The surface the binder covers is a shallow, mixed patch. Greasy and aromatic side chains lie at its middle, and acidic, basic and amide groups are spread around them, so a binder there needs both oily contact and well-matched polar partners. The target is nucleoside diphosphate kinase from Verrucomicrobiota, an enzyme that passes phosphate between nucleotides. Every structure and every binding outcome described here was computed, not measured, and any of them could prove mistaken.

Target sequence: MEETLIILKPDCMEKRIAGEVISRFEKAGFDIVASKIMQLDGSILREHYAHVADKPFFPEIEAFMSSCPVMPMILSGDDVIAKVRELLGPTNSQEAPAGTIRGDLGTDMMRNVVHASDGPDTAAVEKKRFFPEL
Starting binder sequence: SLEGKLEEYSEEEVVEFMRNASNKEVRRFLKRLEADELYEVRQYLKRKVDSERLKENINIISNAVFAEAYYSPEEARRKAVQIIEKRLGQ

Predicted starting complex, target first:
Amino acid sequence: MEETLIILKPDCMEKRIAGEVISRFEKAGFDIVASKIMQLDGSILREHYAHVADKPFFPEIEAFMSSCPVMPMILSGDDVIAKVRELLGPTNSQEAPAGTIRGDLGTDMMRNVVHASDGPDTAAVEKKRFFPEL
Amino acid sequence: SLEGKLEEYSEEEVVEFMRNASNKEVRRFLKRLEADELYEVRQYLKRKVDSERLKENINIISNAVFAEAYYSPEEARRKAVQIIEKRLGQ
């Protein structure tokens, strides 16, 4: 059964909509394999966002993603990587249609409720990054 | 309208333009800017933010700037332009 890594981002946690987001995952038929509450720091964020870690805007991403504890989760299901991304909608919440998580609950491109792995290789790397104990 | 290179204008000239120009003029201006220039304009506005118009324009530019973090290099510029067009096309 395919697995993906998602993170309920600080906007999700601060708006207190984690329950609604999790409910949508369960209603879509995904199994929750793992979850935890985690404070992100600069080390893991520079690793996760390595492709832009040297950009002048990166400190803003770092400040946002570390602004409160977040909830990484591993979800499983048939074709779960693609199905989670369909349920979330486009990355920019302002372009996401109603009915998607980001269209209903998101604010913008950075404050888009949920991070989700974009492919199988990325999912494998990100699962180890956020759940090295498994 | 600001039609020259960004370096030809003072921060205050850019902020005043962004505060007062029409959405059409702002859209045309922002679409000509490279990613680093968009970031620079965003920082100019953040230092002087004193109106809802500037807050809205900061939000638009921020989405355009952060596309690089969430899209491939090939897609990031196109997404930035799409954001600018959609938000300032009305």
């Amino acid at each position: 059964m395919e697995e993906t890594l998602i993170i309920l981002k600080p906007d999700c946690m601060e708006k207190r909509i984690a329950g609604e987001v999790i409910s949508r995952f369960e209603k879509a038929g995904f199994d929750i394999v793992a979850s935890k509450i985690m404070q992100l720091d600069g080390s893991i964020l520079r690793e996760h966002y390595a492709h832009v870690a040297d950009k002048p805007f990166f400190p803003e991403i770092e400040a946002f993603m570390s602004s409160c504890p977040v909830m990484p989760m591993i979800l499983s299901g048939d074709d779960v990587i693609a199905k989670v991304r369909e349920l979330l909608g486009p990355t920019n919440s302002q372009e996401a249609p109603a009915g998607t998580i980001r269209g209903d609950l998101g604010t913008d491109m950075m404050r888009n409720v949920v991070h989700a792995s974009d492919g199988p290789d990325t999912a494998a790397v990100e699962k180890k990054r956020f759940f090295p104990e498994l | 309208s600001l039609e020259g290179k960004l370096e030809e204008y003072s921060e205050e000239e850019v902020v005043e333009f962004m505060r007062n120009a029409s959405n059409k003029e702002v859209r045309r201006f922002l679409k000509r800017l490279e990613a680093d220039e968009l970031y620079e304009v965003r920082q100019y506005l953040k230092r002087k933010v004193d109106s809802e118009r500037l807050k809205e324009n900061i939000n638009i530019i921020s989405n355009a700037v952060f596309a690089e973090a969430y899209y491939s290099p090939e897609e990031a510029r196109r997404k930035a332009v799409q954001i600018i067009e959609k938000r300032l096309g009305q």

The binder was a 90-residue helical minibinder, and this starting design served as the first reference. Its helix 4 ran along the patch, with F66 set against target residues F57, E60, I61 and M110, and Y70 against T91, M109 and M110. Helix 3 lay alongside, where R42 and K46 formed salt bridges with target E60 and Y39 rested on P56 and F57.

The first candidate joined two mutations, R42Y+A69H. In the reference, R42 paired with target E60, while A69, on helix 4, made a backbone hydrogen bond to H51. The pair was a far poorer predicted binder, and the reference stayed. The model settled on no reliable placement, so no new contacts can be read; a bulky histidine in place of a tiny alanine may have been hard to fit, but the two changes were not separated.

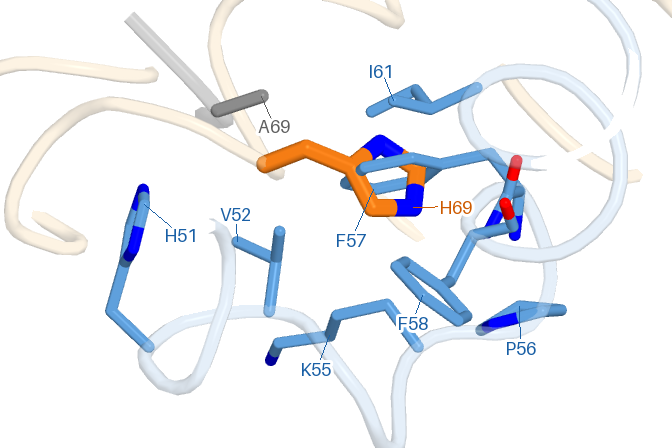
Close-up of A69H laid onto the earlier pose, with the old side chain gray, the new one orange and target residues including H51, F57 and I61 blue. Dashes in these pictures mark polar contacts in a single prediction; the text goes by what most predictions agree on, which may be fewer bonds.

K5E reversed a charge in a binder loop that had no steady contact with the target. Computed binding was essentially unchanged, and the reference was kept. E5 also touched nothing. Polar contacts made elsewhere by K46, N63 and R87 disappeared from the model, and the contacts do not explain why this cost so little.

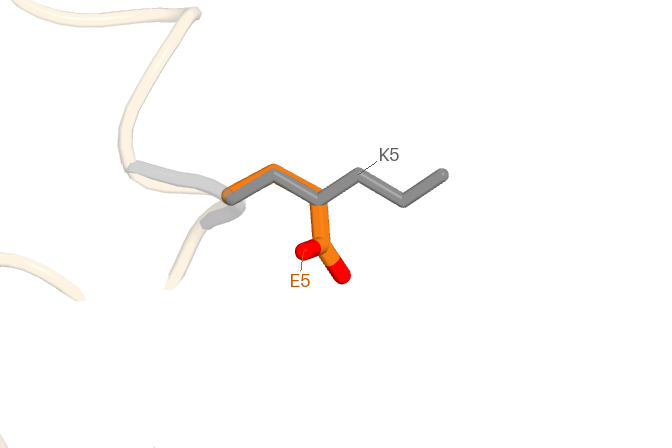
Close-up of K5E, with the old binder laid onto the new pose and no target residue near enough to be drawn.

N59Y changed a helix 4 asparagine that hydrogen-bonded to target Q94. The candidate ranked level with the reference, which was not replaced. Y59 kept the bond to Q94 and lay against it as well, while N63 lost its hydrogen bonds to Q94 and the backbone of M109. The larger contact may have offset those losses.

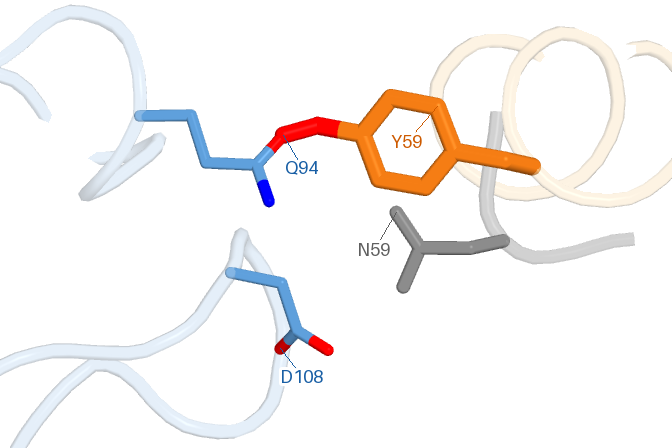
Close-up of N59Y beside target residues Q94 and D108.

R42Y came next, by itself. The arginine it removed, on helix 3, held a salt bridge with target E60. Predicted affinity was lower, so R42 stayed in the reference. Y42 still reached E60, through a hydrogen bond and side-chain contact, but a neutral tyrosine cannot replace the charge pairing, which probably explains the drop.

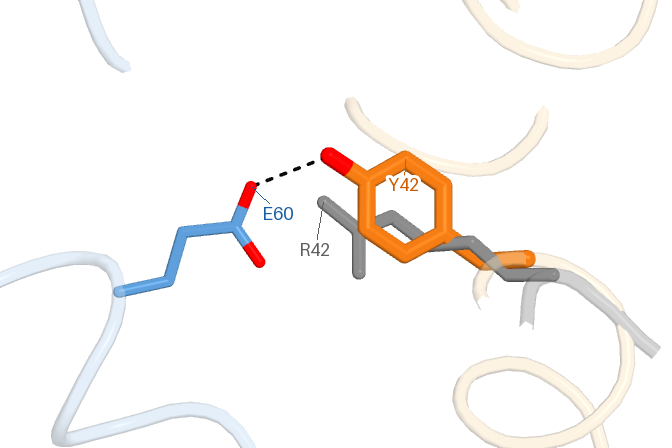
Close-up of R42Y facing target residue E60.

F66D+A67I altered two neighbors on helix 4. F66 covered target F57, E60, I61 and M110, and A67 touched M109. The modelled interaction became far weaker, and neither mutation was carried forward. No dependable pose emerged. Placing a charged aspartate where a phenylalanine had met greasy residues is a likely cause, though A67I could have contributed.

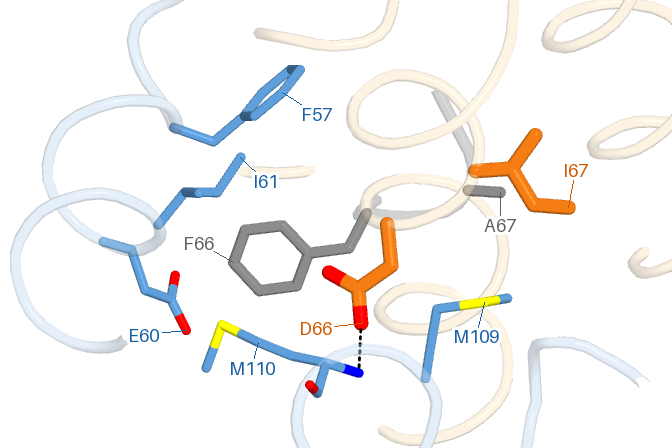
Close-up of F66D and A67I near target residues F57, E60, I61, M109 and M110.

Y70R+I83L replaced the helix 4 tyrosine that lay on target T91, M109 and M110, along with a helix 5 isoleucine that only grazed N92, E95 and M109. This candidate ranked worse, and the reference held. R70 kept T91 and hydrogen-bonded to the backbone of A116, but it sat close to target R85. Repulsion between like charges may have hurt; L83 changed little in its own contacts.

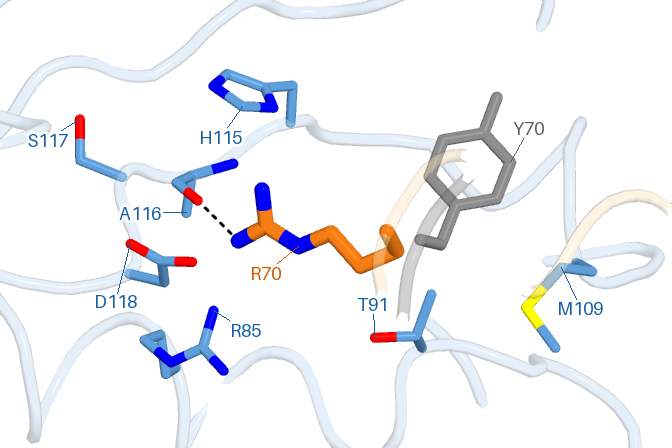
Close-up of Y70R with target residues R85, T91, M109 and A116 among those drawn.

Y39R+A69H changed helix 3 and helix 4 together. Y39 rested on target P56 and F57 and hydrogen-bonded to the backbone of P56; A69 held H51 through its own backbone. The result was a much poorer predicted binder, and the reference remained. Again the model gave no trustworthy pose. Losing an aromatic ring at 39 and crowding position 69 are both plausible causes, and this pair cannot tell them apart.

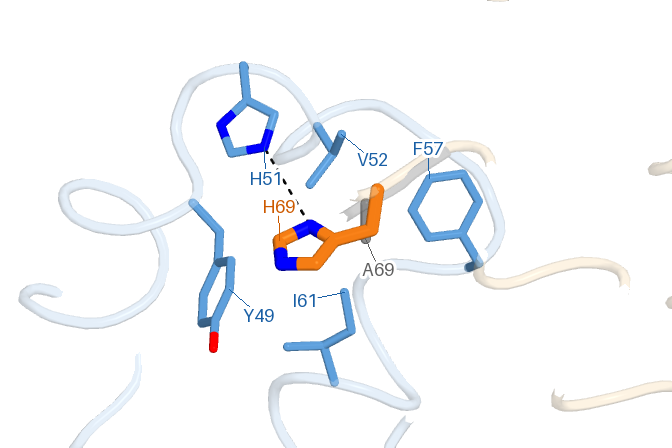
Close-up of A69H near target residues Y49, H51, V52, F57 and I61.

R42E+Y70F combined a charge reversal opposite target E60 with the removal of a hydroxyl from Y70, which touched T91, M109 and M110. Predicted affinity was about equal to the reference's, and the reference was left as it was. E42 had no steady partner, while F70 reached Y49, I61, M109 and M110. Greasy contact from the phenylalanine may have made up for the lost salt bridge.

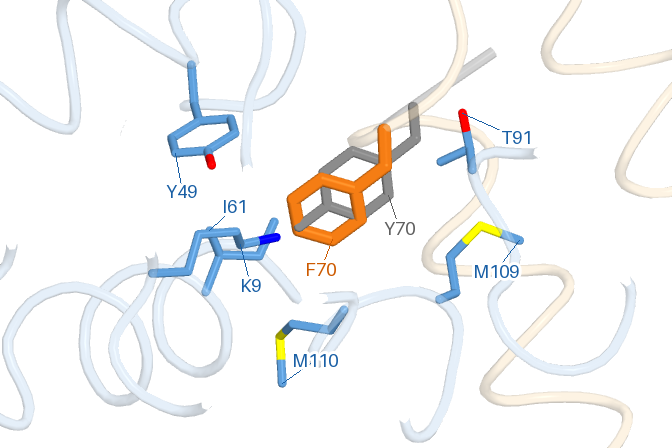
Close-up of Y70F among target residues K9, Y49, I61, T91, M109 and M110.

Y71T+R87K trimmed the loop after helix 4, where Y71 lay on target T91 and M109, and exchanged one basic residue for another on helix 5, where R87 hydrogen-bonded to Q94. Computed binding did not move noticeably, and the two mutations were not adopted. T71 lost steady contact and K87 only brushed Q94, which suggests that these edge contacts added little in this background.

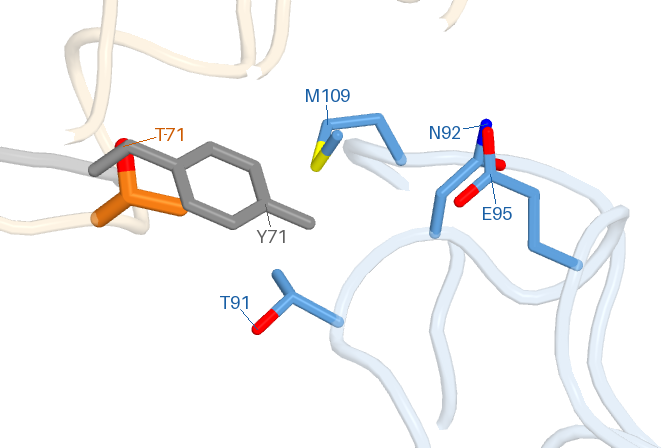
Close-up of Y71T near target residues T91, N92, E95 and M109.

Y70W+I83V enlarged the aromatic ring on T91, M109 and M110 and shortened the side chain at 83, which had skimmed N92, E95 and M109. The candidate was a poorer predicted binder, so the reference continued. W70 touched more of the target, adding K9, Y49 and I61, and hydrogen-bonded to the backbone of M109. The contact list therefore does not explain the loss, though the larger ring may have fitted less comfortably.

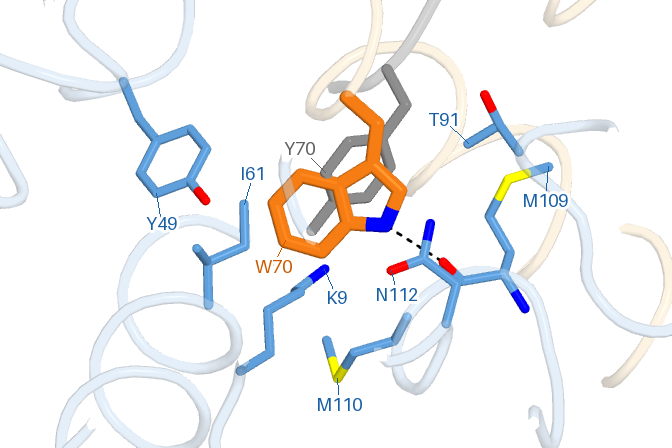
Close-up of Y70W surrounded by target residues including K9, Y49, I61, T91, M109 and M110.

Q43E+A69M introduced an acid on helix 3, where Q43 had lightly touched target E60, and a long, oily side chain at A69, whose backbone bonded to H51. The modelled interaction got stronger, and this candidate became the new reference. M69 kept the backbone bond and covered Y49, I61 and M110. That added greasy contact is the likelier source of the gain, since E43 sat near the like-charged E60, but the mutations were never tested apart.

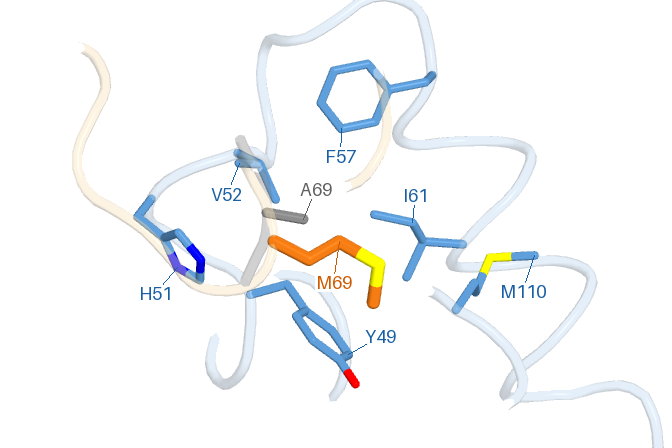
Close-up of A69M near target residues Y49, H51, V52, F57, I61 and M110.

M69N then replaced that methionine, which was in contact with target Y49, I61 and M110, with a short polar side chain. Computed binding fell sharply, and M69 was retained. The model lost its confident placement. Asparagine is a poor match for a greasy site, which probably accounts for the fall.

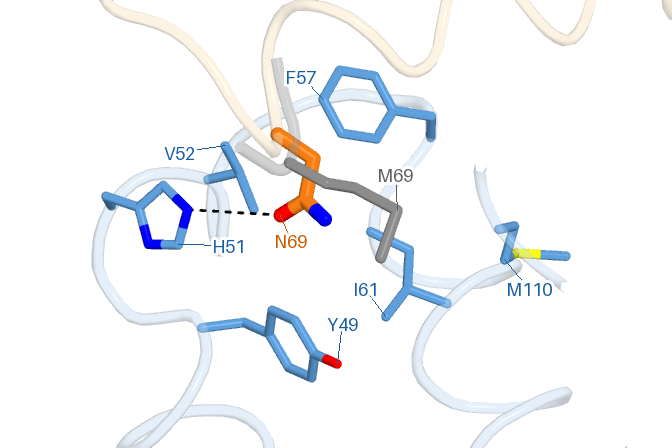
Close-up of M69N near target residues Y49, H51, V52, F57, I61 and M110.

Y70W was now tried alone. In this reference, Y70 hydrogen-bonded to target K9, N112 and the backbone of M109, and lay on T91 and M109. The candidate ranked far worse, and the tyrosine stayed. No secure pose was found. The bulkier ring may not have fitted beside M69.

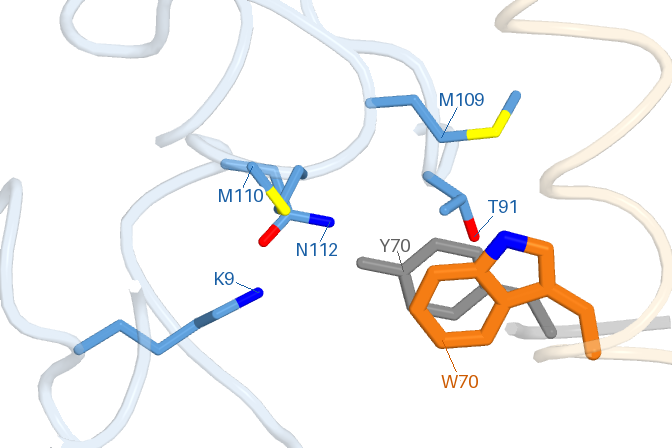
Close-up of Y70W near target residues K9, T91, M109, M110 and N112.

R42T+Y71A shortened two side chains: R42, in its salt bridge with target E60, and Y71, now hydrogen-bonded to T91. Predicted affinity was much lower, and the reference was unchanged. The interface could not be placed reliably. Loss of the positive charge opposite E60 fits the result, but the share owed to Y71A is unknown.

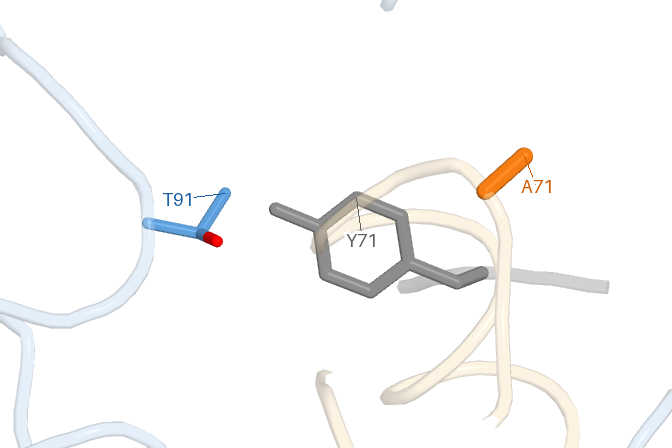
Close-up of Y71A laid onto the earlier pose, with target residue T91.

R42E by itself put an acid where the arginine had paired with target E60. It was a far poorer predicted binder, and R42 remained. The model found no firm pose. Like charges facing each other probably mattered, perhaps more so with E43 already nearby; the same mutation had been tolerated earlier alongside Y70F, in a different background.

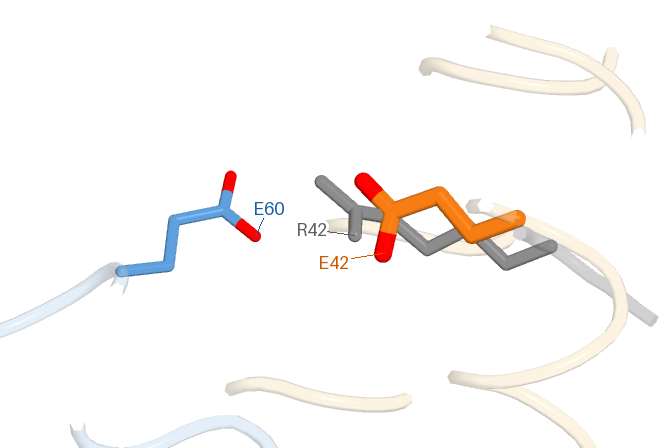
Close-up of R42E facing target residue E60.

R28E+E68D changed a helix 2 residue with no steady target contact and shortened an acid on helix 4. E68 had formed a salt bridge with target K55 and touched F57. Computed binding went up, and both mutations entered the reference. D68 lost the salt bridge but stayed on F57 and gained a backbone hydrogen bond to H51. The new bond may have helped, though R28E cannot be ruled out as a contributor.

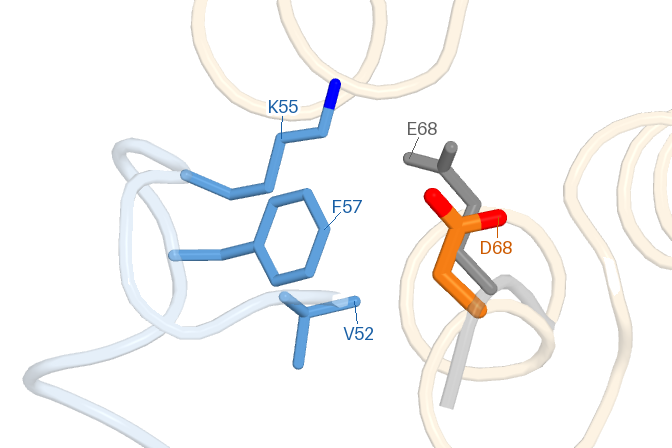
Close-up of E68D near target residues V52, K55 and F57.

M69E+Q82K placed an acid at the methionine that covered target Y49, I61 and M110, and a lysine at a helix 5 position without steady contact. The modelled interaction was far weaker, so neither was kept. No reliable pose resulted. A charge in greasy surroundings is the likely problem, although Q82K was present too.

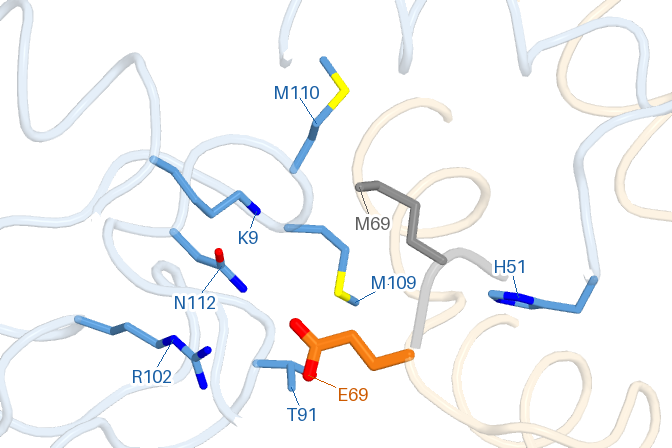
Close-up of M69E laid onto the earlier pose, with target residues including K9, H51, T91, M109 and M110.

D68A removed the remaining acid at 68, where D68 touched target F57 and bonded to H51 through its backbone. This was a better predicted binder, and it became the reference. A68 kept both contacts, while N63 lost its contact with N92. The gain suggests that a small, uncharged side chain suited this spot beside F57 better than an acid.

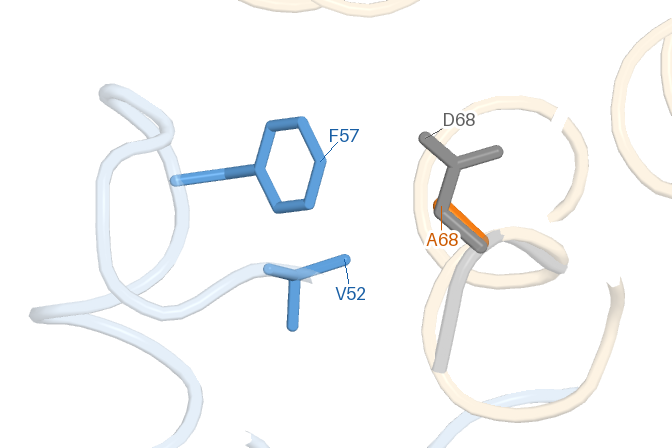
Close-up of D68A near target residues V52 and F57.

Y70N cut back the tyrosine that bonded to target K9, N112 and the backbone of M109 and lay on T91 and M109. The candidate ranked worse, and Y70 stayed. N70 kept T91 and the backbone bond to M109 but lost K9, N112 and its side-chain contact with M109. The missing aromatic surface and polar reach likely explain the decline.

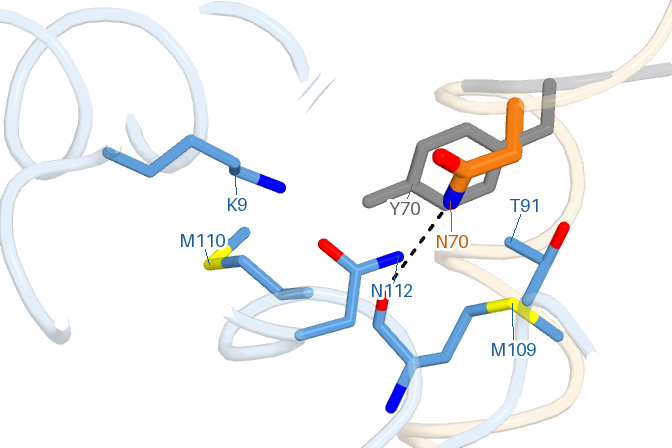
Close-up of Y70N near target residues K9, T91, M109, M110 and N112.

The best design overall was therefore the reference containing R28E, Q43E, E68A and A69M, with predicted affinity far higher than the starting design's.

Final binder sequence: SLEGKLEEYSEEEVVEFMRNASNKEVREFLKRLEADELYEVREYLKRKVDSERLKENINIISNAVFAAMYYSPEEARRKAVQIIEKRLGQ

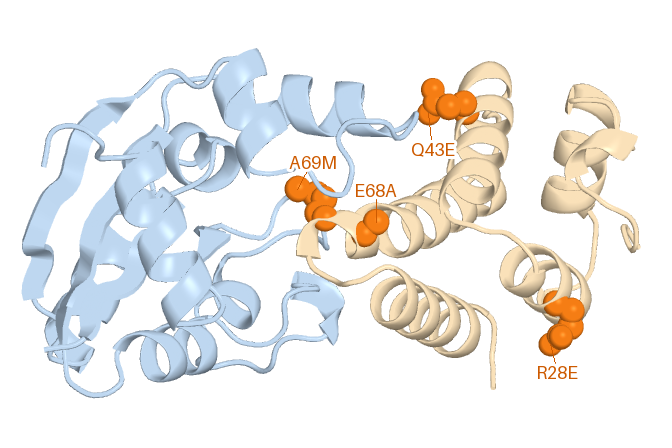
The whole final complex, with the target pale blue, the binder pale orange and the side chains that differ from the start shown as orange spheres.

The predictions favored a binder whose helix 4 carried a greasy core. Position 69 called for a long, oily side chain such as methionine over target Y49, I61 and M110; asparagine failed there alone, and histidine and glutamate failed in pairs. At 66, phenylalanine filled the space by F57, I61 and M110, and aspartate looked unsuitable, with some doubt because A67I came with it. Position 70 favored tyrosine, which combined a ring with polar reach. Phenylalanine was tolerated in one pair, while tryptophan, arginine and asparagine all did worse. A small, neutral residue suited 68, so the salt bridge to K55 was dispensable.

On helix 3, the predictions favored arginine at 42 opposite target E60, though its importance varied with background. Y39 probably belonged against P56 and F57, but it was tested only in a pair. Edge positions 59, 71 and 87 had more freedom, at least in the starting background. The main things to avoid were charges in the greasy center, a second positive charge near target R85, and the assumption that more contacts must mean stronger predicted binding.